# Variants of a minibinder against a Leotiomycetes cytidyltransferase-like domain-containing protein

The target was a cytidyltransferase-like domain-containing protein from Leotiomycetes.

Target sequence: MSTSPSSDPDQMLTHFRQALQSFRTSNAPFRILSSVPKPLNSTSLPPPPPPKTLYILDSSFNPPTLAHARIILSALQSSTSAATPHRVLLLLAIKNADKAPKPASFEERLAMMEIFAQDLLANFKPSSTTQPEQGEVGVDIAVTTLPYFADKYPHISPSEAYPLPETEQVHLVGYDTLVRLLDTKYYPPSHSLKPIQPFLEEHRLRVTYRADHEWGDREAQDRYLSDLGEGKREDIGGLSKWVTEKRIVMVDGRKDGEEVISSTKVRKAVVDGDEKALGKLVTTGVKDWILRNALYKE

Starting binder sequence: SELEDEFKALFAFSIFAVADDEGLDPDEAEREAERILDATPDELVAAYERFVAADNADERLEESYELWRSQ

Predicted starting complex, target first:
Amino acid sequence: MSTSPSSDPDQMLTHFRQALQSFRTSNAPFRILSSVPKPLNSTSLPPPPPPKTLYILDSSFNPPTLAHARIILSALQSSTSAATPHRVLLLLAIKNADKAPKPASFEERLAMMEIFAQDLLANFKPSSTTQPEQGEVGVDIAVTTLPYFADKYPHISPSEAYPLPETEQVHLVGYDTLVRLLDTKYYPPSHSLKPIQPFLEEHRLRVTYRADHEWGDREAQDRYLSDLGEGKREDIGGLSKWVTEKRIVMVDGRKDGEEVISSTKVRKAVVDGDEKALGKLVTTGVKDWILRNALYKE
Amino acid sequence: SELEDEFKALFAFSIFAVADDEGLDPDEAEREAERILDATPDELVAAYERFVAADNADERLEESYELWRSQ
């Protein structure tokens, strides 16, 4: 028997539908809609301190996959300060255009994001009964109307949940996103990297290597970052300290020989009726949700 | 022009946003964004009109386009 209204499929979808309607009418650029674990009896305890580290994954979550899980768990497991509060933010950009989202609606994606977050925390804490400090991680599920990175991060913090300077944002991105963020073509009229400097003075990028060869091999990706660290982009506003102070770090993603995991592959597995393949692409709760609610069948 | 470049940059980011939202091929989105950044004004207008016809443009992108075209 469910002890939470948000665990019932109809109640979860109704909750997120109502929360989205409230958000769309509010003109707010950003809002946390749900948290995992849910706060209970919080009126009898002091509120938890704000996180010192906020790991942010901004994705369509259509659906969430084991590739998303790997990126998040890697970040959480690499943290050297088990006593330092951490939170994860799963961020979904929604559009104010009249176009219906496809294939899954935003409320369906938000429901899967919450289920995904529950699965993440369950998998992260196999020994949490012996080390409760590691079990203090929570996941916030949020929406933004803003499609562009430069507009998003300033509305995530400072905020009541994520005040500055207490909360440092760590954006979990791929190498292709790093290259785009450091491409001066995106920063008219100066065509310099000065517009990204304020972000990297306060916050960090945790960058997953791209394994496919379209972006060069690992050595080429390492050289891209080392060139920045050696000062070779200072004339365009790229600061070497972003590398030497670890504001930008590269981390491993998919290993050689591992299967590529993507939301497109998930949707194909469902269309093909291949539940074994689906189980290799998504968490257990997300698999069960997709099958129970007949998502992605078309 | 400065307004043209601002529109190009915003349009390219909007292409990425749409591709992510609809689960489209990210490598094709990258190539299309590069075409937009390097486009002539006539190419840019044509690409934007297709983008609008597909209901992909947001309000900020539309405002940037109108500002560029009004100069």
């Amino acid at each position: 028997m469910s002890t939470s209204p948000s665990s019932d499929p109809d109640q979860m979808l109704t909750h997120f539908r109502q929360a989205l309607q409230s958000f769309r009418t509010s003109n707010a650029p950003f809002r946390i809609l749900s948290s995992v674990p849910k706060p209970l009896n919080s009126t009898s305890l002091p509120p938890p301190p704000p996180p010192k580290t906020l790991y942010i994954l901004d994705s369509s979550f259509n659906p969430p996959t084991l590739a998303h899980a790997r990126i998040i768990l890697s970040a959480l497991q690499s943290s050297t300060s088990a006593a330092t509060p951490h939170r994860v933010l799963l961020l979904l950009a929604i559009k104010n255009a009249d176009k219906a989202p496809k294939p899954a609606s935003f409320e369906e994606r938000l429901a899967m994001m919450e289920i995904f977050a529950q699965d993440l925390l369950a998998n992260f804490k196999p020994s949490s009964t012996t080390q409760p400090e590691q079990g203090e991680v929570g996941v916030d599920i949020a929406v933004t109307t803003l499609p562009y990175f430069a507009d998003k991060y300033p509305h995530i913090s400072p905020s009541e949940a994520y005040p500055l300077p207490e909360t440092e944002q760590v954006h979990l991105v791929g190498y292709d996103t790093l290259v785009r963020l450091l491409d001066t073509k995106y920063y008219p009229p100066s065509h310099s990297l000065k517009p990204i400097q304020p972000f990297l003075e306060e916050h960090r990028l945790r960058v997953t290597y791209r394994a496919d060869h379209e972006w060069g091999d690992r050595e080429a990706q390492d050289r891209y970052l080392s060139d920045l660290g050696e000062g070779k982009r200072e004339d365009i506003g790229g600061l070497s300290k972003w590398v030497t102070e670890k504001r930008i770090v590269m981390v491993d993603g998919r290993k050689d020989g591992e299967e590529v995991i993507s939301s497109t592959k998930v949707r194909k597995a469902v269309v093909d009726g291949d539940e074994k393949a689906l189980g290799k692409l998504v968490t257990t709760g997300v698999k069960d949700w997709i099958l129970r609610n007949a998502l992605y069948k078309e | 022009s400065e307004l043209e470049d601002e529109f190009k940059a915003l349009f390219a980011f909007s292409i990425f946003a749409v591709a992510d939202d609809e689960g489209l091929d990210p490598d094709e989105a990258e190539r299309e964004a590069e075409r937009i950044l390097d486009a002539t004004p006539d190419e840019l207008v044509a690409a934007y009109e297709r983008f609008v016809a597909a209901d992909n443009a947001d309000e900020r992108l539309e405002e940037s386009y109108e500002l560029w075209r009004s100069q």

All structures and outcomes below were computed, and none was measured experimentally.

## 1. Valine in place of Glu2

Binding was modelled for valine in place of Glu2, which neither helped nor hurt. Both side chains, at the start of binder helix 1, rested against target Pro189, suggesting that this contact did not need a charge. The starting design remained the incumbent.

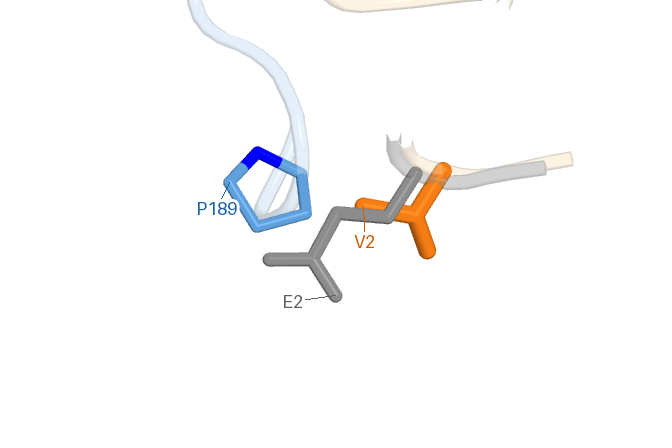
Valine in place of Glu2 beside target Pro189, with the old side chain gray, the new one orange and the target blue. Throughout, dashed lines are the polar contacts of just the one model drawn; the text counts only contacts that most of the models share.

## 2. Phenylalanine in place of Asp5

With phenylalanine in place of Asp5, predicted binding to the target was severely impaired. Asp5, in helix 1, had lain against target Pro188 and His191. The candidate could not be placed reliably on the target, so a poor fit of the bulky ring against this loop was only an inference. The mutation was discarded.

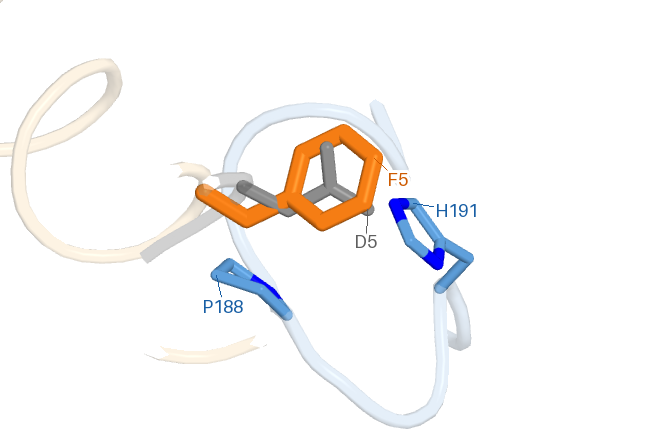
Phenylalanine in place of Asp5, with target Pro188 and His191.

## 3. Glutamate in place of Ala9, methionine in place of Ala17

Where glutamate replaced Ala9 and methionine replaced Ala17, predicted affinity fell steeply. Along helix 1, Ala9 had packed against target Tyr186 and Pro188, while Ala17 had only grazed target Lys95 and Pro147. No dependable complex emerged. Either site may have lacked room for a long side chain, but the effects could not be separated, and the incumbent stood.

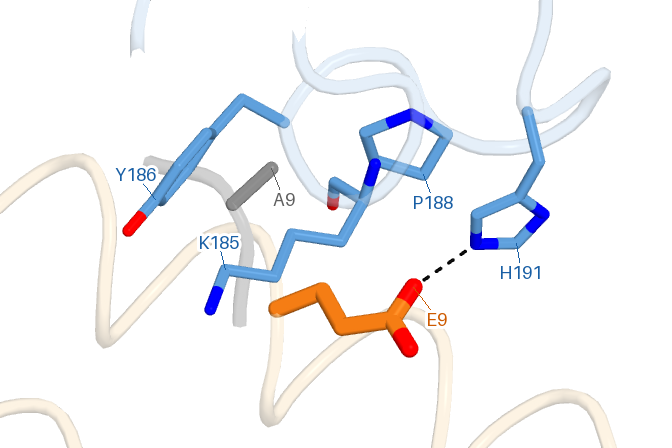
Glutamate in place of Ala9, with target Lys185, Tyr186, Pro188 and His191.

## 4. Tyrosine in place of Asp5, leucine in place of Glu30

With tyrosine in place of Asp5 and leucine in place of Glu30, the binder was predicted to be a much looser partner. Its position on the target became uncertain. Leucine could not preserve the salt bridge from Glu30, in helix 2, to target Arg180, and tyrosine again put a ring at position 5. Given candidate 2, the ring alone may have been enough to cause the loss. Neither mutation was kept.

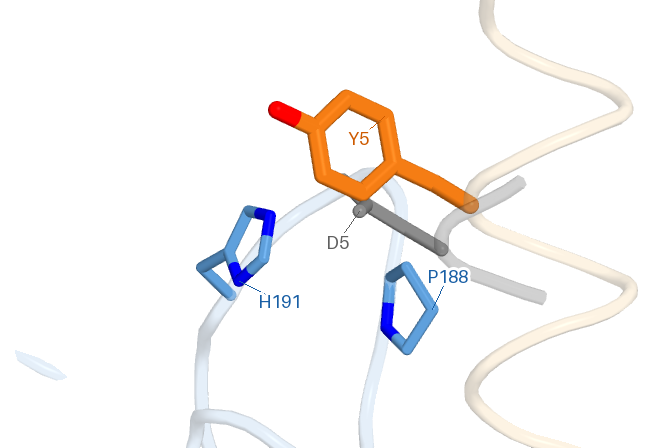
Tyrosine in place of Asp5, with target Pro188 and His191.

## 5. Glutamine in place of Phe13

With glutamine in place of Phe13, the modelled interaction benefited greatly. Like phenylalanine, glutamine sat against target Tyr148 and Tyr186 from helix 1. Elsewhere, binder Ser14 gained contact with target Tyr148, and binder Asp58 with target Pro147 and Tyr148, while some contacts lapsed, including that of binder Phe16 with target Tyr186. The binder may have settled differently, although the contacts did not establish a cause. This candidate became the incumbent.

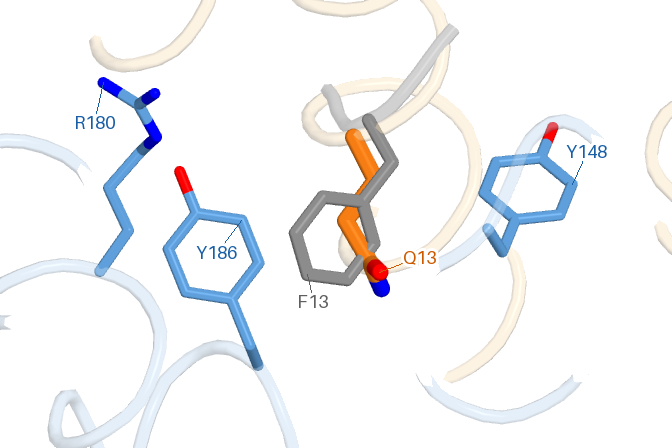
Glutamine in place of Phe13, with target Tyr148, Arg180 and Tyr186.

## 6. Asparagine in place of Asp20, isoleucine in place of Asp21

Asparagine in place of Asp20 and isoleucine in place of Asp21 together pushed predicted binding upward. Near the end of helix 1, Asn20 still bonded to target Ser60 through its backbone and added a hydrogen bond to target Asp58. Ile21 gave up a salt bridge to target Arg109, kept the backbone bond to it, and nestled against target Ala93, Lys95 and Phe106.

A neutral amide plausibly suited the acidic neighbour, and a hydrophobic side chain the largely nonpolar patch, but neither was tested alone. Both were carried forward in the new incumbent.

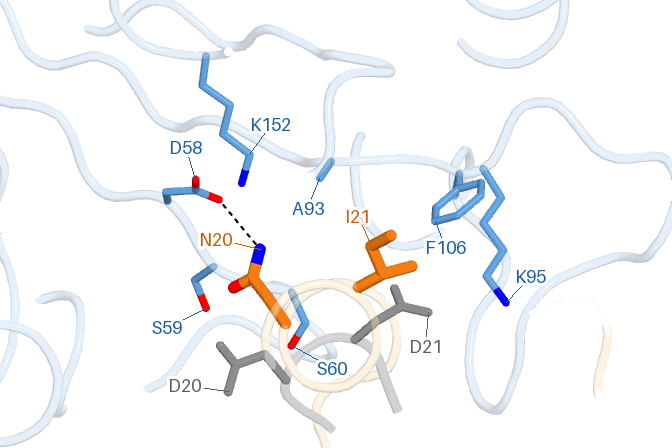
Asparagine in place of Asp20 and isoleucine in place of Asp21, with target Asp58, Ser60, Ala93, Lys95 and Phe106.

## 7. Glycine in place of Asp55

Binding was computed for glycine in place of Asp55, which made little difference. This binder loop residue had only brushed target Lys95 and Ala97, and glycine still skimmed Lys95. Binder Asp58 lost contact with target Pro147 at no evident cost. The side chain at position 55 appeared dispensable, and the incumbent was retained.

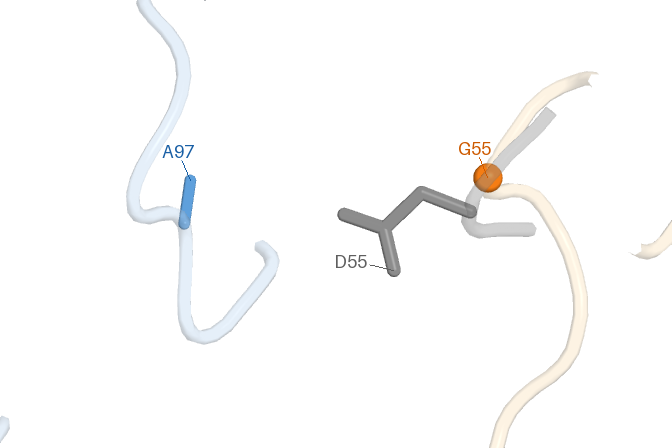
Glycine in place of Asp55, with target Ala97.

## 8. Isoleucine in place of Asp27

With isoleucine in place of Asp27, predicted binding was preserved. In helix 2, Asp27 had formed a salt bridge with target Arg210 and a hydrogen bond with Trp215, but lay near the target's acidic Asp212 and Glu214. Isoleucine instead leaned on Glu214 and Trp215. New packing and reduced repulsion may have offset the lost polar bonds. The incumbent was unchanged.

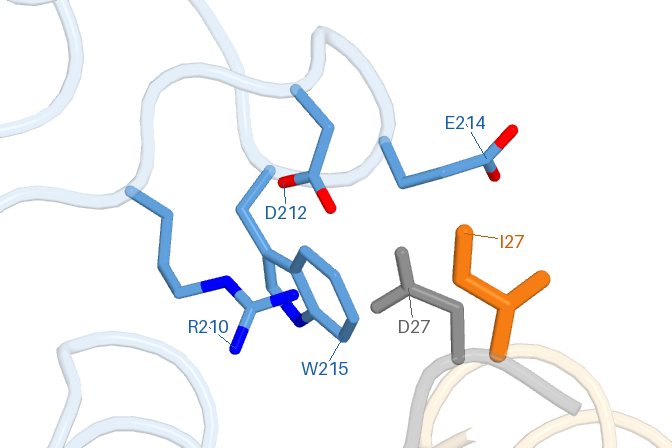
Isoleucine in place of Asp27, with target Arg210, Asp212, Glu214 and Trp215.

## 9. Glutamate in place of Asn20, aspartate in place of Glu22

Where glutamate replaced Asn20 and aspartate replaced Glu22, predicted affinity declined. Glu20 contacted target Ser59 and Ser60 but lost the hydrogen bond to target Asp58, whereas Asp22 maintained the salt bridge to target Lys95. Binder Asp27 also lost its bonds to target Arg210 and Trp215. Restoring a negative charge near target Asp58 was a possible cause, though not isolated. The pair was dropped.

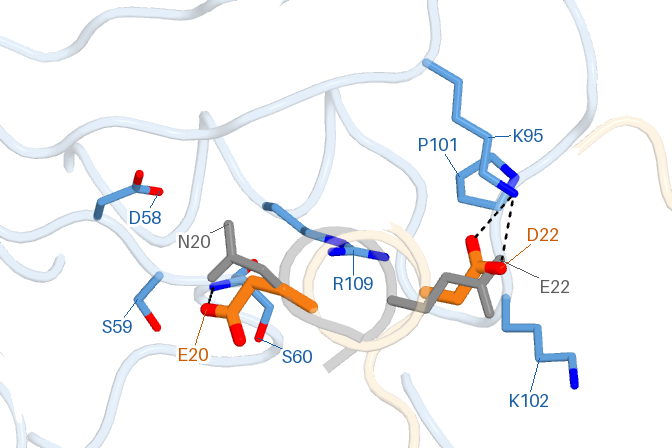
Glutamate in place of Asn20 and aspartate in place of Glu22, with target Asp58, Ser59, Ser60 and Lys95.

## 10. Tyrosine in place of Ala17, histidine in place of Ile21

With tyrosine in place of Ala17 and histidine in place of Ile21, the binder was predicted to be a looser partner. Tyr17 kept contact with target Pro147 and also reached Ala93, Lys95 and the Ile94 backbone. His21 exchanged target Ala93 for Pro101, and the bonds from binder Asn20 to target Asp58 and binder Glu22 to target Lys95 disappeared. Crowding by tyrosine or the polarity of histidine could have outweighed the added contacts. The incumbent stayed.

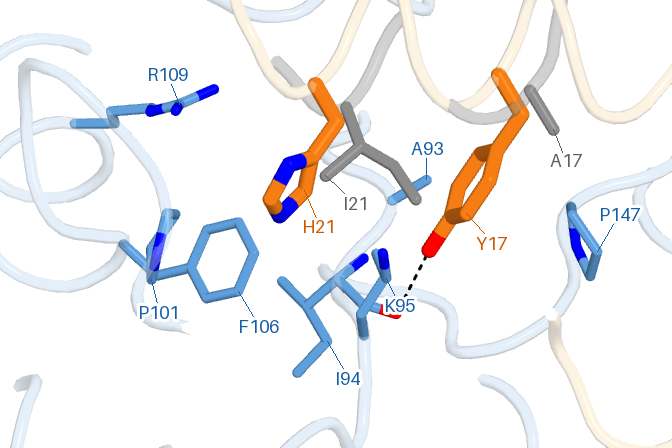
Tyrosine in place of Ala17 and histidine in place of Ile21, with target Ala93, Ile94, Lys95, Pro101, Phe106 and Pro147.

## 11. Tryptophan in place of Gln13

With tryptophan in place of Gln13, the modelled interaction was essentially unaffected. Tryptophan retained contact with target Tyr148 and Tyr186, extended to Arg180, Leu181 and Tyr187, and hydrogen-bonded to the Tyr186 backbone. Smaller size was therefore unlikely to explain glutamine's advantage over phenylalanine. Both glutamine and tryptophan can donate hydrogen bonds, but none was seen for glutamine, leaving the reason open. Gln13 was kept.

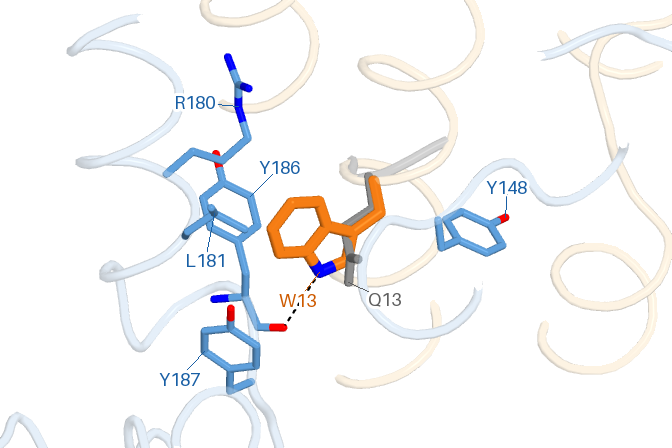
Tryptophan in place of Gln13, with target Tyr148, Arg180, Leu181, Tyr186 and Tyr187.

## 12. Tryptophan in place of Ile21, valine in place of binder Asp58

Tryptophan in place of Ile21 and valine in place of binder Asp58 hardly moved predicted binding. Trp21 stayed against target Lys95 and Phe106 and bonded to the Ile94 backbone. Val58, in a binder loop, still met target Pro147 and Tyr148, without aspartate's hydrogen bond to the tyrosine. Binder Asn20 and Glu22 lost the same bonds as in candidate 10, suggesting that these were replaceable, perhaps by Asn20's new bonds to target Ser60 and Arg109. Neither mutation was adopted.

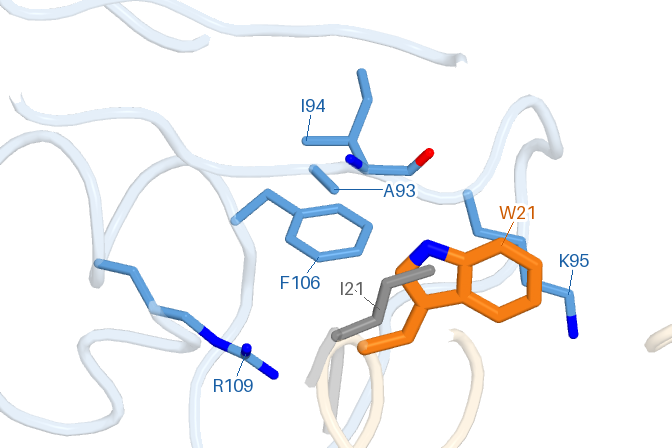
Tryptophan in place of Ile21, with target Ala93, Ile94, Lys95, Phe106 and Arg109.

## 13. Lysine in place of Glu6

Binding was modelled for lysine in place of Glu6, which brought neither gain nor loss. This helix 1 position kept its contact with target Pro188 and added Pro189. Proline is uncharged, which may explain why charge reversal was tolerated. The incumbent held.

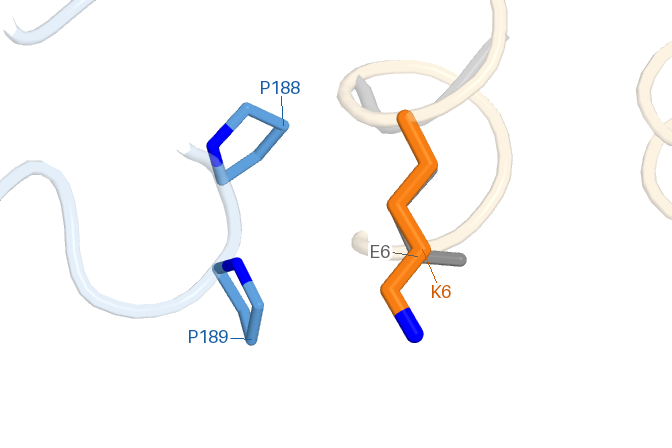
Lysine in place of Glu6, with target Pro188 and Pro189.

## 14. Leucine in place of Phe16

With leucine in place of Phe16, computed binding was preserved. Both side chains reached from helix 1 to target Arg180, so an aromatic ring seemed unnecessary. Binder Glu30 came near the like-charged target Asp176, and binder Arg60 lost contact with target Tyr148, among other shifts that carried no clear penalty. The incumbent was retained.

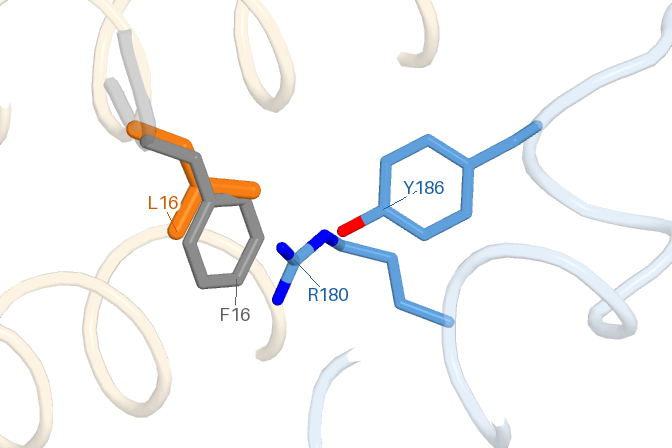
Leucine in place of Phe16, with target Arg180 and Tyr186.

## Best design and target preferences

Candidate 6, carrying Gln13, Asn20 and Ile21, was the best design overall. It ranked far above the start, and its interface was predicted with confidence.

Final binder sequence: SELEDEFKALFAQSIFAVANIEGLDPDEAEREAERILDATPDELVAAYERFVAADNADERLEESYELWRSQ

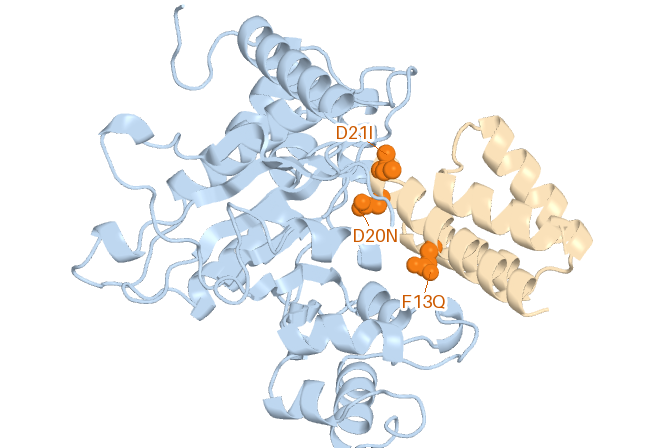
The final complex, with the target pale blue, the binder pale orange and the side chains that differ from the start as orange spheres.

The predictions favored an interface carried mainly by binder helix 1. At position 13, against target Tyr148 and Tyr186, they preferred glutamine or tryptophan to phenylalanine. They also favored a neutral amide at 20, near target Asp58, combined with a hydrophobic side chain at 21, against target Lys95 and Phe106. Binder positions 2, 6, 16, 27, 55 and 58 tolerated the mutations tried, without gain.

The predictions disfavored aromatic residues at binder position 5. They also disfavored Glu9 with Met17, Tyr17 with His21, and Glu20 with Asp22. Although these were tested only as pairs, they argued for keeping positions 9 and 17 small and position 20 uncharged.